# Nanobody substitutions against a Leuconostoc pyridoxamine 5'-phosphate oxidase family protein

Target (possibly a single domain): MLQKTLGILENVMVLSTVSESKALTTSVITFKQSRSESNVFYLVTAGDTQRVAQIRATGRAAFTTWYQAKTGQRISSNQVTATIIDDRELQHTLDKHPEIKELSDDFSHQVIIKLRVHTLIIESFRDQPRVMTFEN

Starting nanobody (numbered sequentially, not by an antibody scheme): QVQLVESGGGLVQAGGSLRLSCVVSGSIFSLAVLGWYRQAPGKQRELVAAINSGDITYYVDSVKGRFTISKDNAKKTVYLQMNSLKPEDTADYFCNLYFFRDGLRDVWGQGTQVTVSS

Backbone model:
Amino acid sequence: MLQKTLGILENVMVLSTVSESKALTTSVITFKQSRSESNVFYLVTAGDTQRVAQIRATGRAAFTTWYQAKTGQRISSNQVTATIIDDRELQHTLDKHPEIKELSDDFSHQVIIKLRVHTLIIESFRDQPRVMTFEN
Amino acid sequence: QVQLVESGGGLVQAGGSLRLSCVVSGSIFSLAVLGWYRQAPGKQRELVAAINSGDITYYVDSVKGRFTISKDNAKKTVYLQMNSLKPEDTADYFCNLYFFRDGLRDVWGQGTQVTVSS
Repeated sequence: MLQKTLGILENVMVLSTVSESKALTTSVITFKQSRSESNVFYLVTAGDTQRVAQIRATGRAAFTTWYQAKTGQRISSNQVTATIIDDRELQHTLDKHPEIKELSDDFSHQVIIKLRVHTLIIESFRDQPRVMTFEN
Repeated sequence: QVQLVESGGGLVQAGGSLRLSCVVSGSIFSLAVLGWYRQAPGKQRELVAAINSGDITYYVDSVKGRFTISKDNAKKTVYLQMNSLKPEDTADYFCNLYFFRDGLRDVWGQGTQVTVSS
């Protein structure tokens, strides 16, 4: 496993979700930033996972990325609204946001996670953290 | 279903060059980590080179300066340019795709043989 040498994945985050009973789930997942809304991030996953069930129940998420090799920066947030897009809405969303298709070759039995970030923290090795706030 | 098909292997004299190609079916190519591994007879498969979605590369020390990994997102193809080949580079070379979704997704090609004669 550590024989994979990149250590830093450009479009990978650690995503945390929470149940109504405050149980936490963390996972590593590939994401794609929306081309039309800079504070929106899309993920694709099987519909029968704990993180999907938790998002349906609470709409809450947090995430962090790794530090990018070229910039030395990473992004994170714990002020996120998470929603699930599935079934009839899934194909409409793929048509409107075709960049989501980079996340999977087969959307059967899968759902889209949409993360809307309200506050983004940008951290680097050299500078103080920066905070960006989005009104929607 | 994602498939990886390698080509470009063969027999070459020491000091020579080969270019390996791996064509990947699927739209996840651009966000994946692509890699080349090799396996000599009786040895474990080892990572040779890798490239991520941001074009950050890795090379095992024994090939640095001699091998170059690159990719073409439009052709969904990852390449390994192998220069100054040595007999110890003789192995089966495997293309690999590595992607995070519902756990780790790890997809392999069938391999292409490289033989470097003295």

All structures and binding effects here are computed, not measured.

## Round 1

Problem: The starting nanobody is the first template, meaning the best design so far. How do Val33→Ala, Tyr98→Leu and Phe99→Gly affect it?

Solution: Predicted binding is much weaker, with no reliable pose. In the template's CDR3, Tyr98 rests against target Lys4, and Phe99 against target Thr30 and Leu103. Removing both rings probably sacrifices packing.

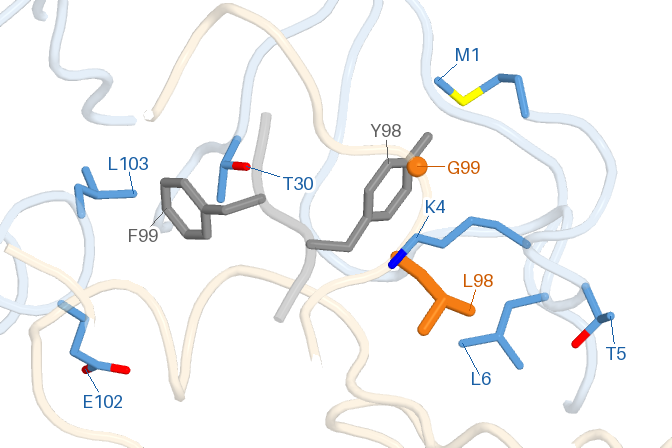
Tyr98→Leu and Phe99→Gly overlaid on the template's pose near target Lys4, Thr30 and Leu103, with old side chains gray, new ones orange and target residues blue. The close-ups each come from a single predicted structure, whose polar contacts are dashed; the text counts only contacts that most of the models share.

## Round 2

Problem: What follows from Ser27→Arg, Leu31→Val and Ser53→Ala?

Solution: The calculation favors this variant, which becomes the template. In CDR1, Arg27 hydrogen-bonds to the backbone of target Lys101, Ser104 and Asp105, adding packing that serine lacked. Its long, positive side chain plausibly suits this acidic stretch. Val31 still touches target Thr30, Glu102 and Leu103, and its backbone bonds to target Asn11, while Ala53 gives up serine's bond there.

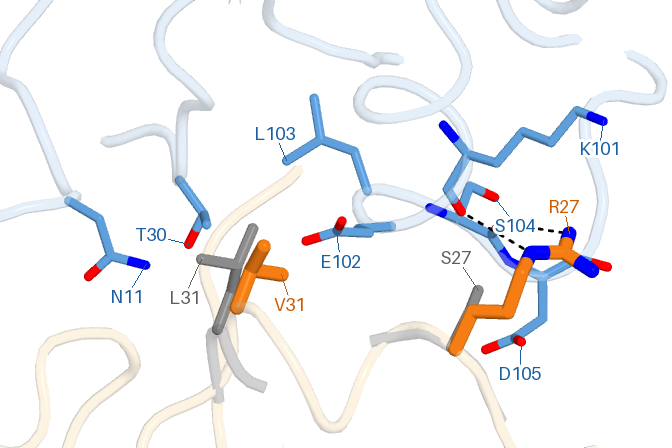
Ser27→Arg and Leu31→Val beside target Asn11, Thr30 and Lys101 through Asp105.

## Round 3

Problem: How does the template respond to Gly26→Pro, Ser30→Pro and Asp102→Asn?

Solution: The variant underperforms badly in silico and has no dependable placement. Neutral asparagine cannot keep binder Asp102's salt bridge to target Arg51. The prolines may also distort CDR1, one displacing Ser30's hydrogen bond to target Glu102.

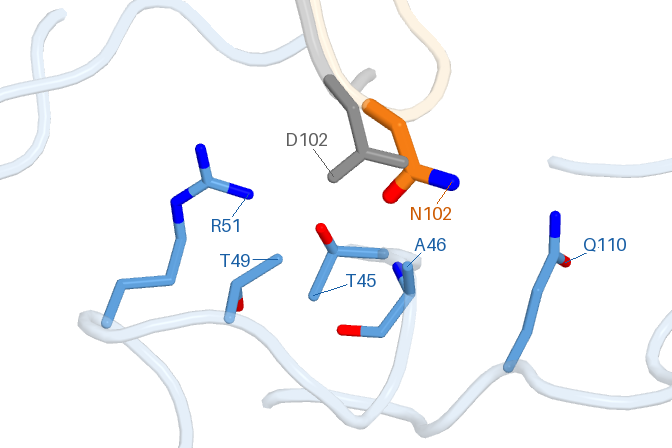
Asp102→Asn overlaid on the template's pose near target Thr45, Ala46 and Arg51.

## Round 4

Problem: What do Arg27→Ser, Ile28→Gly and Val31→Asn do together?

Solution: They are predicted to impair binding severely, leaving the pose uncertain. Arg27's reach is gone, and binder Ile28 and Val31, both lying against target Leu103, give way to residues poorly suited to hydrophobic packing.

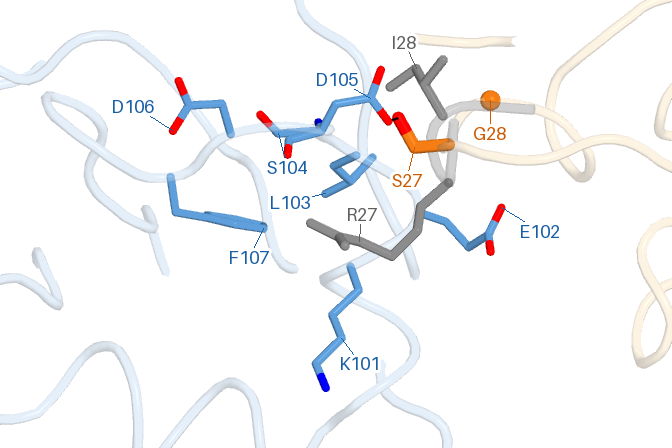
Arg27→Ser and Ile28→Gly beside target Lys101 through Phe107.

## Round 5

Problem: How do Arg27→Ser, Ile56→Pro and Phe100→Tyr fare?

Solution: Predicted binding is weaker, and the pose moves. Ser27 loses arginine's bonds to the backbone of target Lys101 and Ser104. Pro56 in CDR2 abandons isoleucine's packing on target Ile8 and Lys70. Tyr100 preserves phenylalanine's contacts with target strand residues Val12, Val28, Ile29 and Thr30, so the other substitutions are likelier causes.

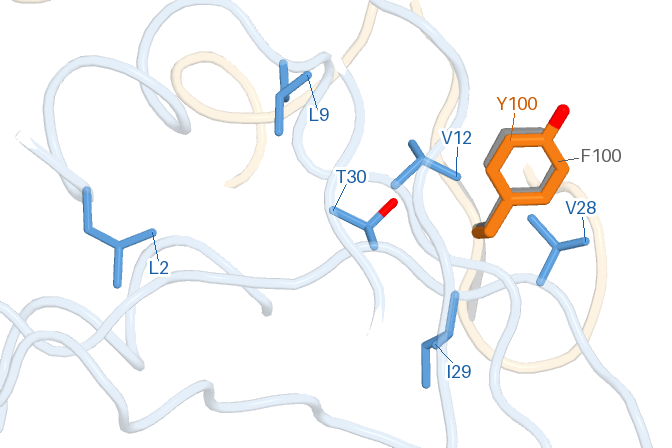
Phe100→Tyr among target Val12, Val28, Ile29 and Thr30.

## Round 6

Problem: What about Arg27→Ser and Ile28→Gly alone?

Solution: The pair is disfavored by the calculation. Ser27 bonds to target Asp105 but no longer to Lys101, and Gly28 trades packing on target Leu103 for a backbone bond with Glu102. The milder loss than in round 4 suggests that Val31→Asn does additional harm there.

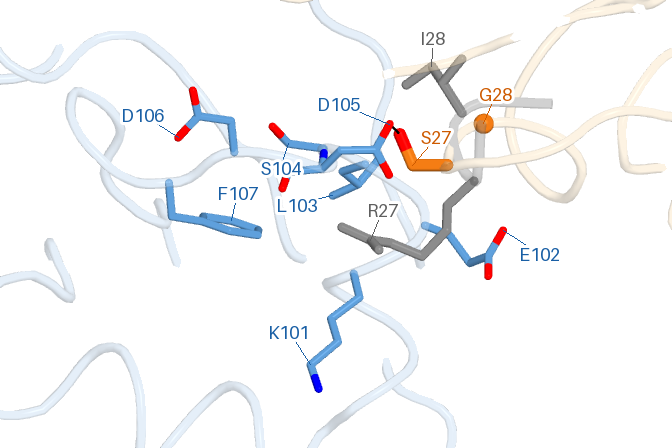
Arg27→Ser and Ile28→Gly near target Glu102, Leu103 and Asp105.

## Round 7

Problem: What happens with Arg27→Ser, Asn52→Asp and Tyr98→Leu?

Solution: This combination is strongly disfavored by the calculation, and no convincing pose emerges. Binder Asn52 donates hydrogen bonds to target Glu10 and the Ile8 backbone; aspartate cannot, and may repel Glu10. Arg27's bonds and the Tyr98 ring, here against target Leu9, also go.

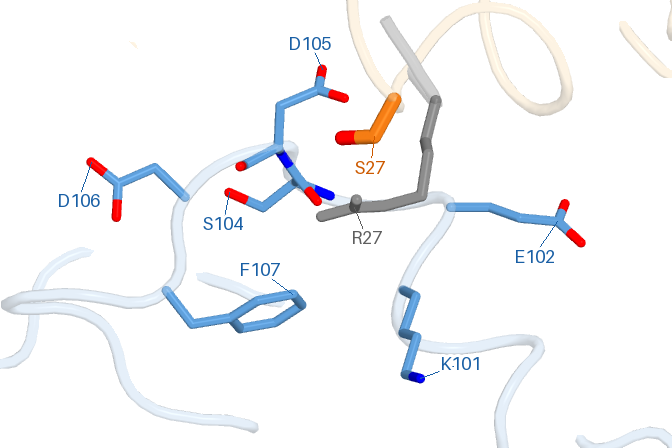
Arg27→Ser overlaid on the template's pose near target Lys101, Ser104 and Asp105.

## Round 8

Problem: What is the effect of Ile28→Val and Ser30→Ala?

Solution: They are predicted to improve binding and are carried forward. Val28 packs against target Ser104 instead of Leu103, and Ala30 touches target Glu102 without serine's hydrogen bond. Meanwhile, binder Arg101 gains contacts with target Val44 and Ser104. Smaller CDR1 side chains may let both loops settle better.

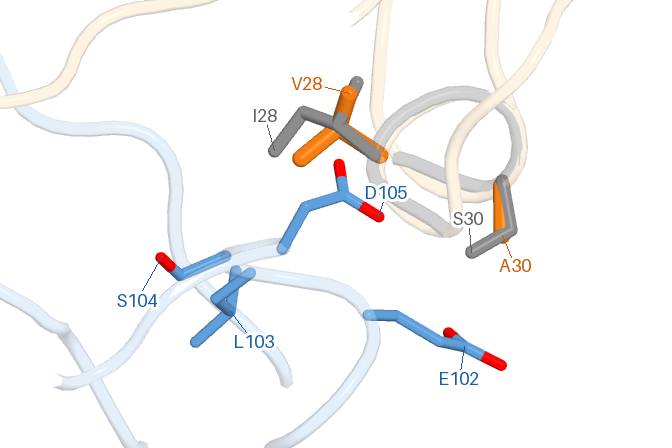
Ile28→Val and Ser30→Ala beside target Glu102 through Asp105.

## Round 9

Problem: How do Arg27→Leu and Leu104→Val compare with the template?

Solution: Predicted binding is far weaker. Leu27 touches target Lys101 but makes none of arginine's hydrogen bonds, suggesting that bulk alone is insufficient. Binder residue 104 has no lasting target contact in either form, though an indirect effect is possible.

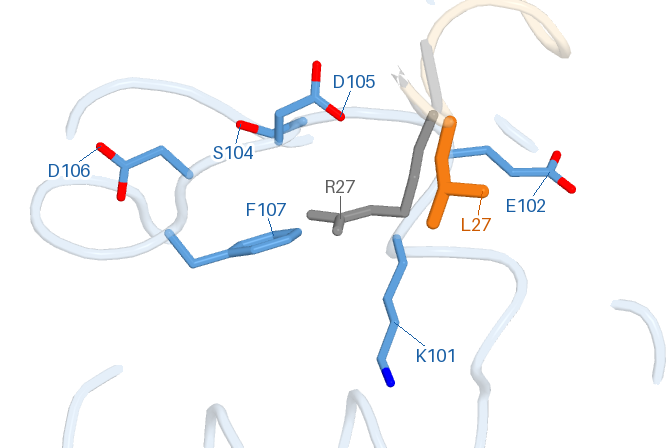
Arg27→Leu near target Lys101, Ser104 and Asp105.

## Round 10

Problem: What results from Arg27→Ser, Val28→Gly and Val31→Leu?

Solution: In silico, the variant underperforms by a wide margin, without a trustworthy pose. Arg27's bonding and Val28's packing against target Ser104 are removed together, probably loosening CDR1, while a larger residue replaces Val31 beside target Thr30.

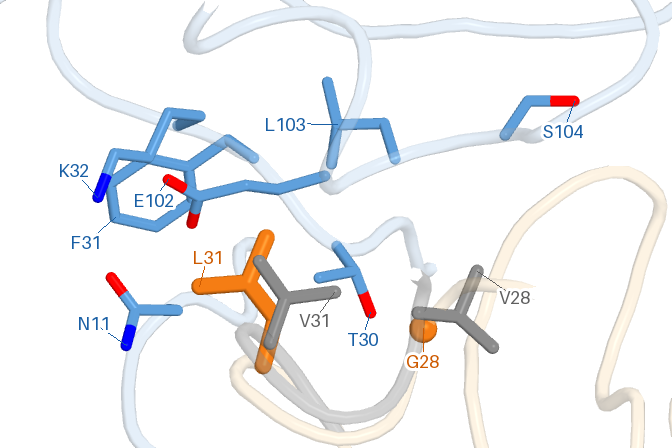
Val31→Leu and Val28→Gly near target Thr30, Leu103 and Ser104.

## Round 11

Problem: How do Arg27→Ser, Ala30→Ser and Val33→Leu perform?

Solution: They are predicted to impair binding greatly. Ser30 regains its hydrogen bond to target Glu102, and Leu33 packs against target Ile8 and Leu9, which valine only grazed. These additions apparently cannot offset losing Arg27's bonds and binder Val28's contact with target Ser104.

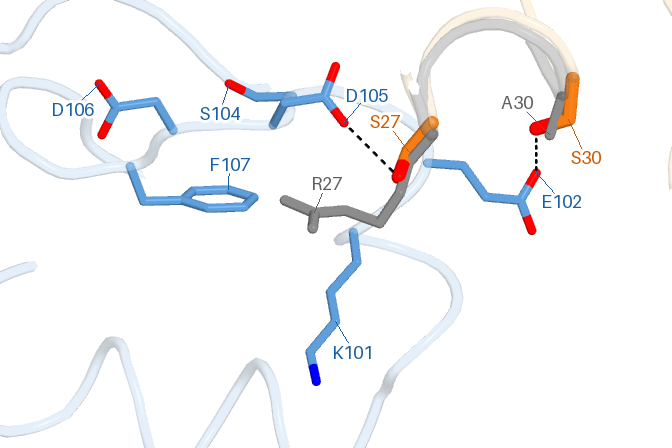
Arg27→Ser and Ala30→Ser near target Glu102, Ser104 and Asp105.

## Round 12

Problem: What do Gly26→His, Gly54→Gln and Thr57→Gln bring?

Solution: The calculation heavily disfavors them. His26 gains packing on target Asp105 and Gln54 on target Ile8, Leu9 and Glu10, while binder residue 57 remains off the interface. However, the nanobody shifts and Arg27 loses its bonds to the backbone of target Lys101 and Ser104, which may outweigh the gains.

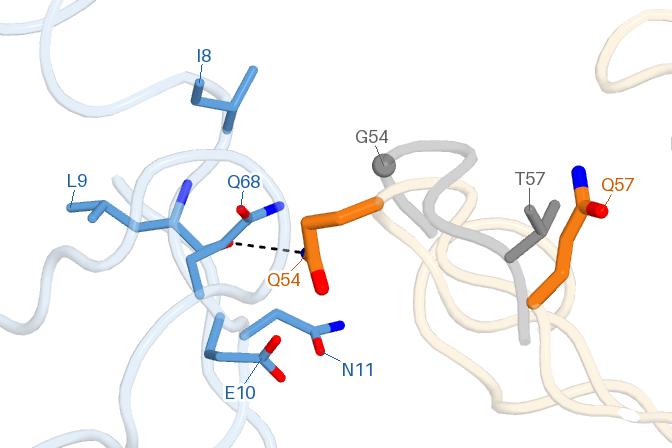
Gly54→Gln and Thr57→Gln with target Ile8 through Asn11.

## Round 13

Problem: What follows Phe100→Gln, Arg101→Gln and Asp102→Ala?

Solution: Predicted binding drops sharply, and no credible pose remains. CDR3 loses the ring against target Val12, Val28 and Ile29, the arginine bonded to target Leu103 and Ser104, and the charge paired with target Arg51. Their separate contributions are unresolved.

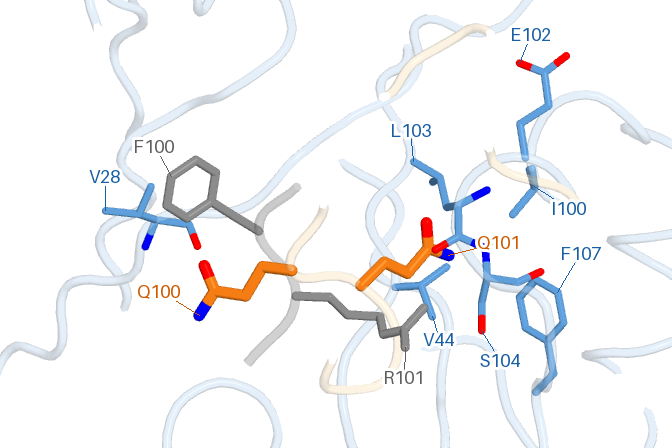
Arg101→Gln and Phe100→Gln overlaid on the template's pose near target Val28, Val44, Leu103 and Ser104.

## Round 14

Problem: How does the template fare with Gly26→Lys, Gly54→Gln and Ile56→Thr?

Solution: The variant outperforms it in silico and replaces it. Lys26 forms a salt bridge with target Asp105, which glycine scarcely reached. Thr56 keeps isoleucine's packing on target Ile8 and adds hydrogen bonds to Glu10 and Lys70, while Gln54 rests against Glu10. Gln54 also appears in round 12, so its companions probably make the difference.

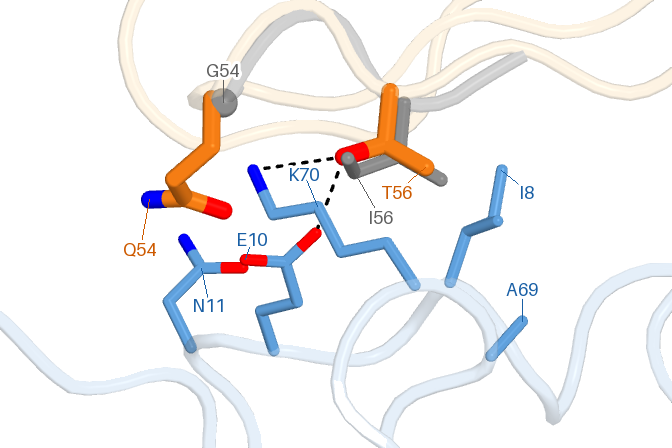
Ile56→Thr and Gly54→Gln near target Ile8, Glu10 and Lys70.

## Round 15

Problem: What happens with Lys26→Tyr, Asn52→His and Asp102→Val?

Solution: Binding is predicted to be much weaker, with the placement unresolved. The substitutions remove the charges that pair with target Asp105 and Arg51. Histidine may also fit poorly where binder Asn52 bonds to target Ile8 and Glu10.

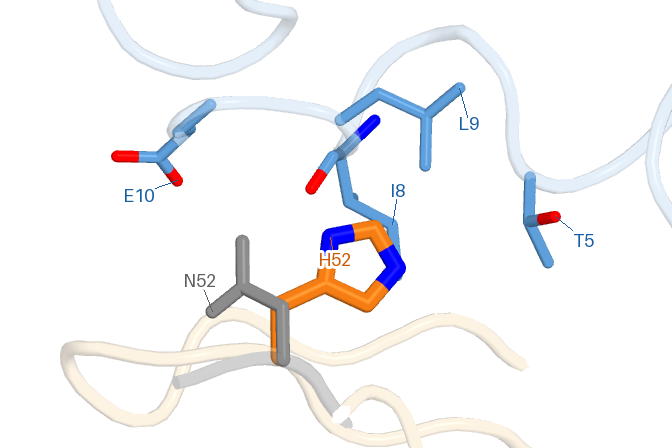
Asn52→His overlaid on the template's pose near target Ile8, Leu9 and Glu10.

## Round 16

Problem: How do Arg27→Ser, Val28→Gly and Val31→Leu fare in the current template?

Solution: As in round 10, the calculation strongly disfavors them. Ser27 concentrates its hydrogen bonds on target Asp105, Gly28 loses valine's packing on target Leu103 and Ser104, and Leu31 lacks the backbone bond to target Asn11. Lys26's salt bridge also disappears, suggesting that it depends on its CDR1 neighbors.

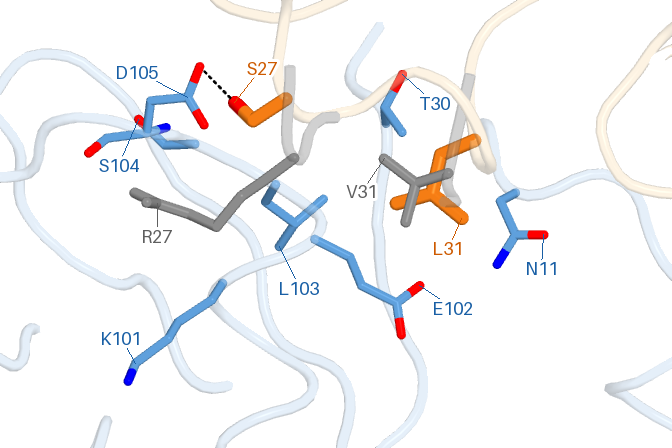
Arg27→Ser and Val31→Leu beside target Asn11, Thr30 and Lys101 through Asp105.

## Round 17

Problem: What is the effect of Lys26→Ser, Arg27→Gly and Arg101→Met?

Solution: The variant underperforms severely in silico, with no reliable pose. All these positions lose positive side chains facing the target's Lys101–Asp105 stretch. Methionine might mimic binder Arg101's packing on target Val44 and Gln110, but hardly its hydrogen bonds.

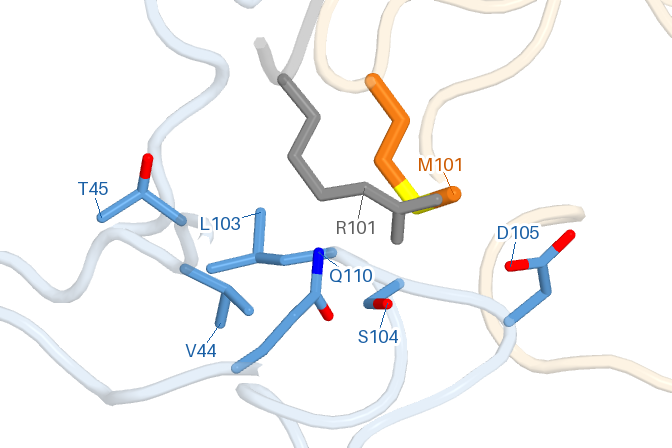
Arg101→Met near target Val44, Leu103, Ser104 and Gln110.

## Round 18

Problem: What comes of Val28→Glu, Val31→Tyr and Tyr98→Trp?

Solution: Predicted binding is far weaker, and the pose is uncertain. Glu28 brings negative charge near target Glu102 and Asp105, and Tyr31 may crowd valine's site. Trp98 lacks the hydroxyl of Tyr98, which bonds to target Thr5 while packing against Met1, Leu2 and Leu9.

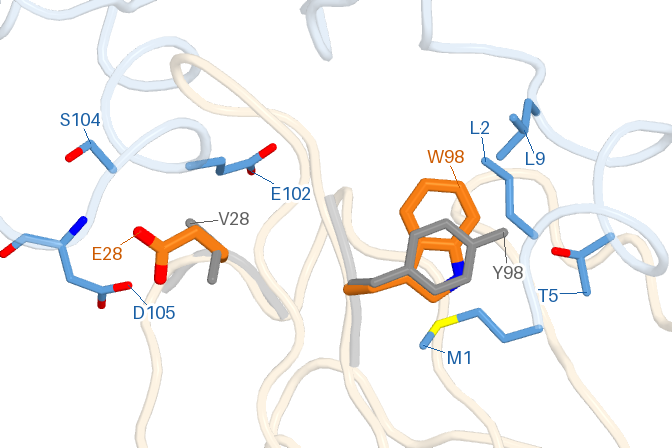
Tyr98→Trp and Val28→Glu overlaid on the template's pose near target Thr5, Leu9, Glu102 and Asp105.

## What the predictions favor

The best design combines the substitutions of rounds 2, 8 and 14. Its modelled interface is confident, and its predicted binding is much stronger than the starting nanobody's.

Final nanobody: QVQLVESGGGLVQAGGSLRLSCVVSKRVFAVAVLGWYRQAPGKQRELVAAINAQDTTYYVDSVKGRFTISKDNAKKTVYLQMNSLKPEDTADYFCNLYFFRDGLRDVWGQGTQVTVSS

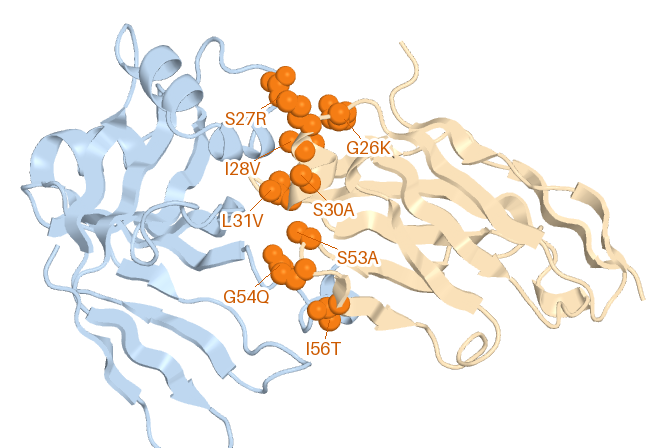
The final complex, with the target pale blue, the nanobody pale orange and side chains differing from the start as orange spheres.

Because substitutions came in groups, individual preferences are inferences. In CDR1, the predictions favor positive Lys26 and Arg27 against the target's Lys101–Asp105 stretch, with compact, nonpolar Val28, Ala30 and Val31 alongside. In CDR2, they favor neutral, polar Asn52, Gln54 and Thr56 around target Glu10.

In CDR3, they favor keeping Tyr98 against the target's N-terminal residues, an aromatic ring at 100 against its hydrophobic strands, Arg101 bonding to target Leu103 and Ser104, and Asp102 paired with target Arg51.

They argue against replacing Arg27, removing the side chain at binder position 28, stripping CDR3 of its rings or charges, and placing acidic residues beside the target's own. Added contacts appear to help little when they come at the expense of these anchors.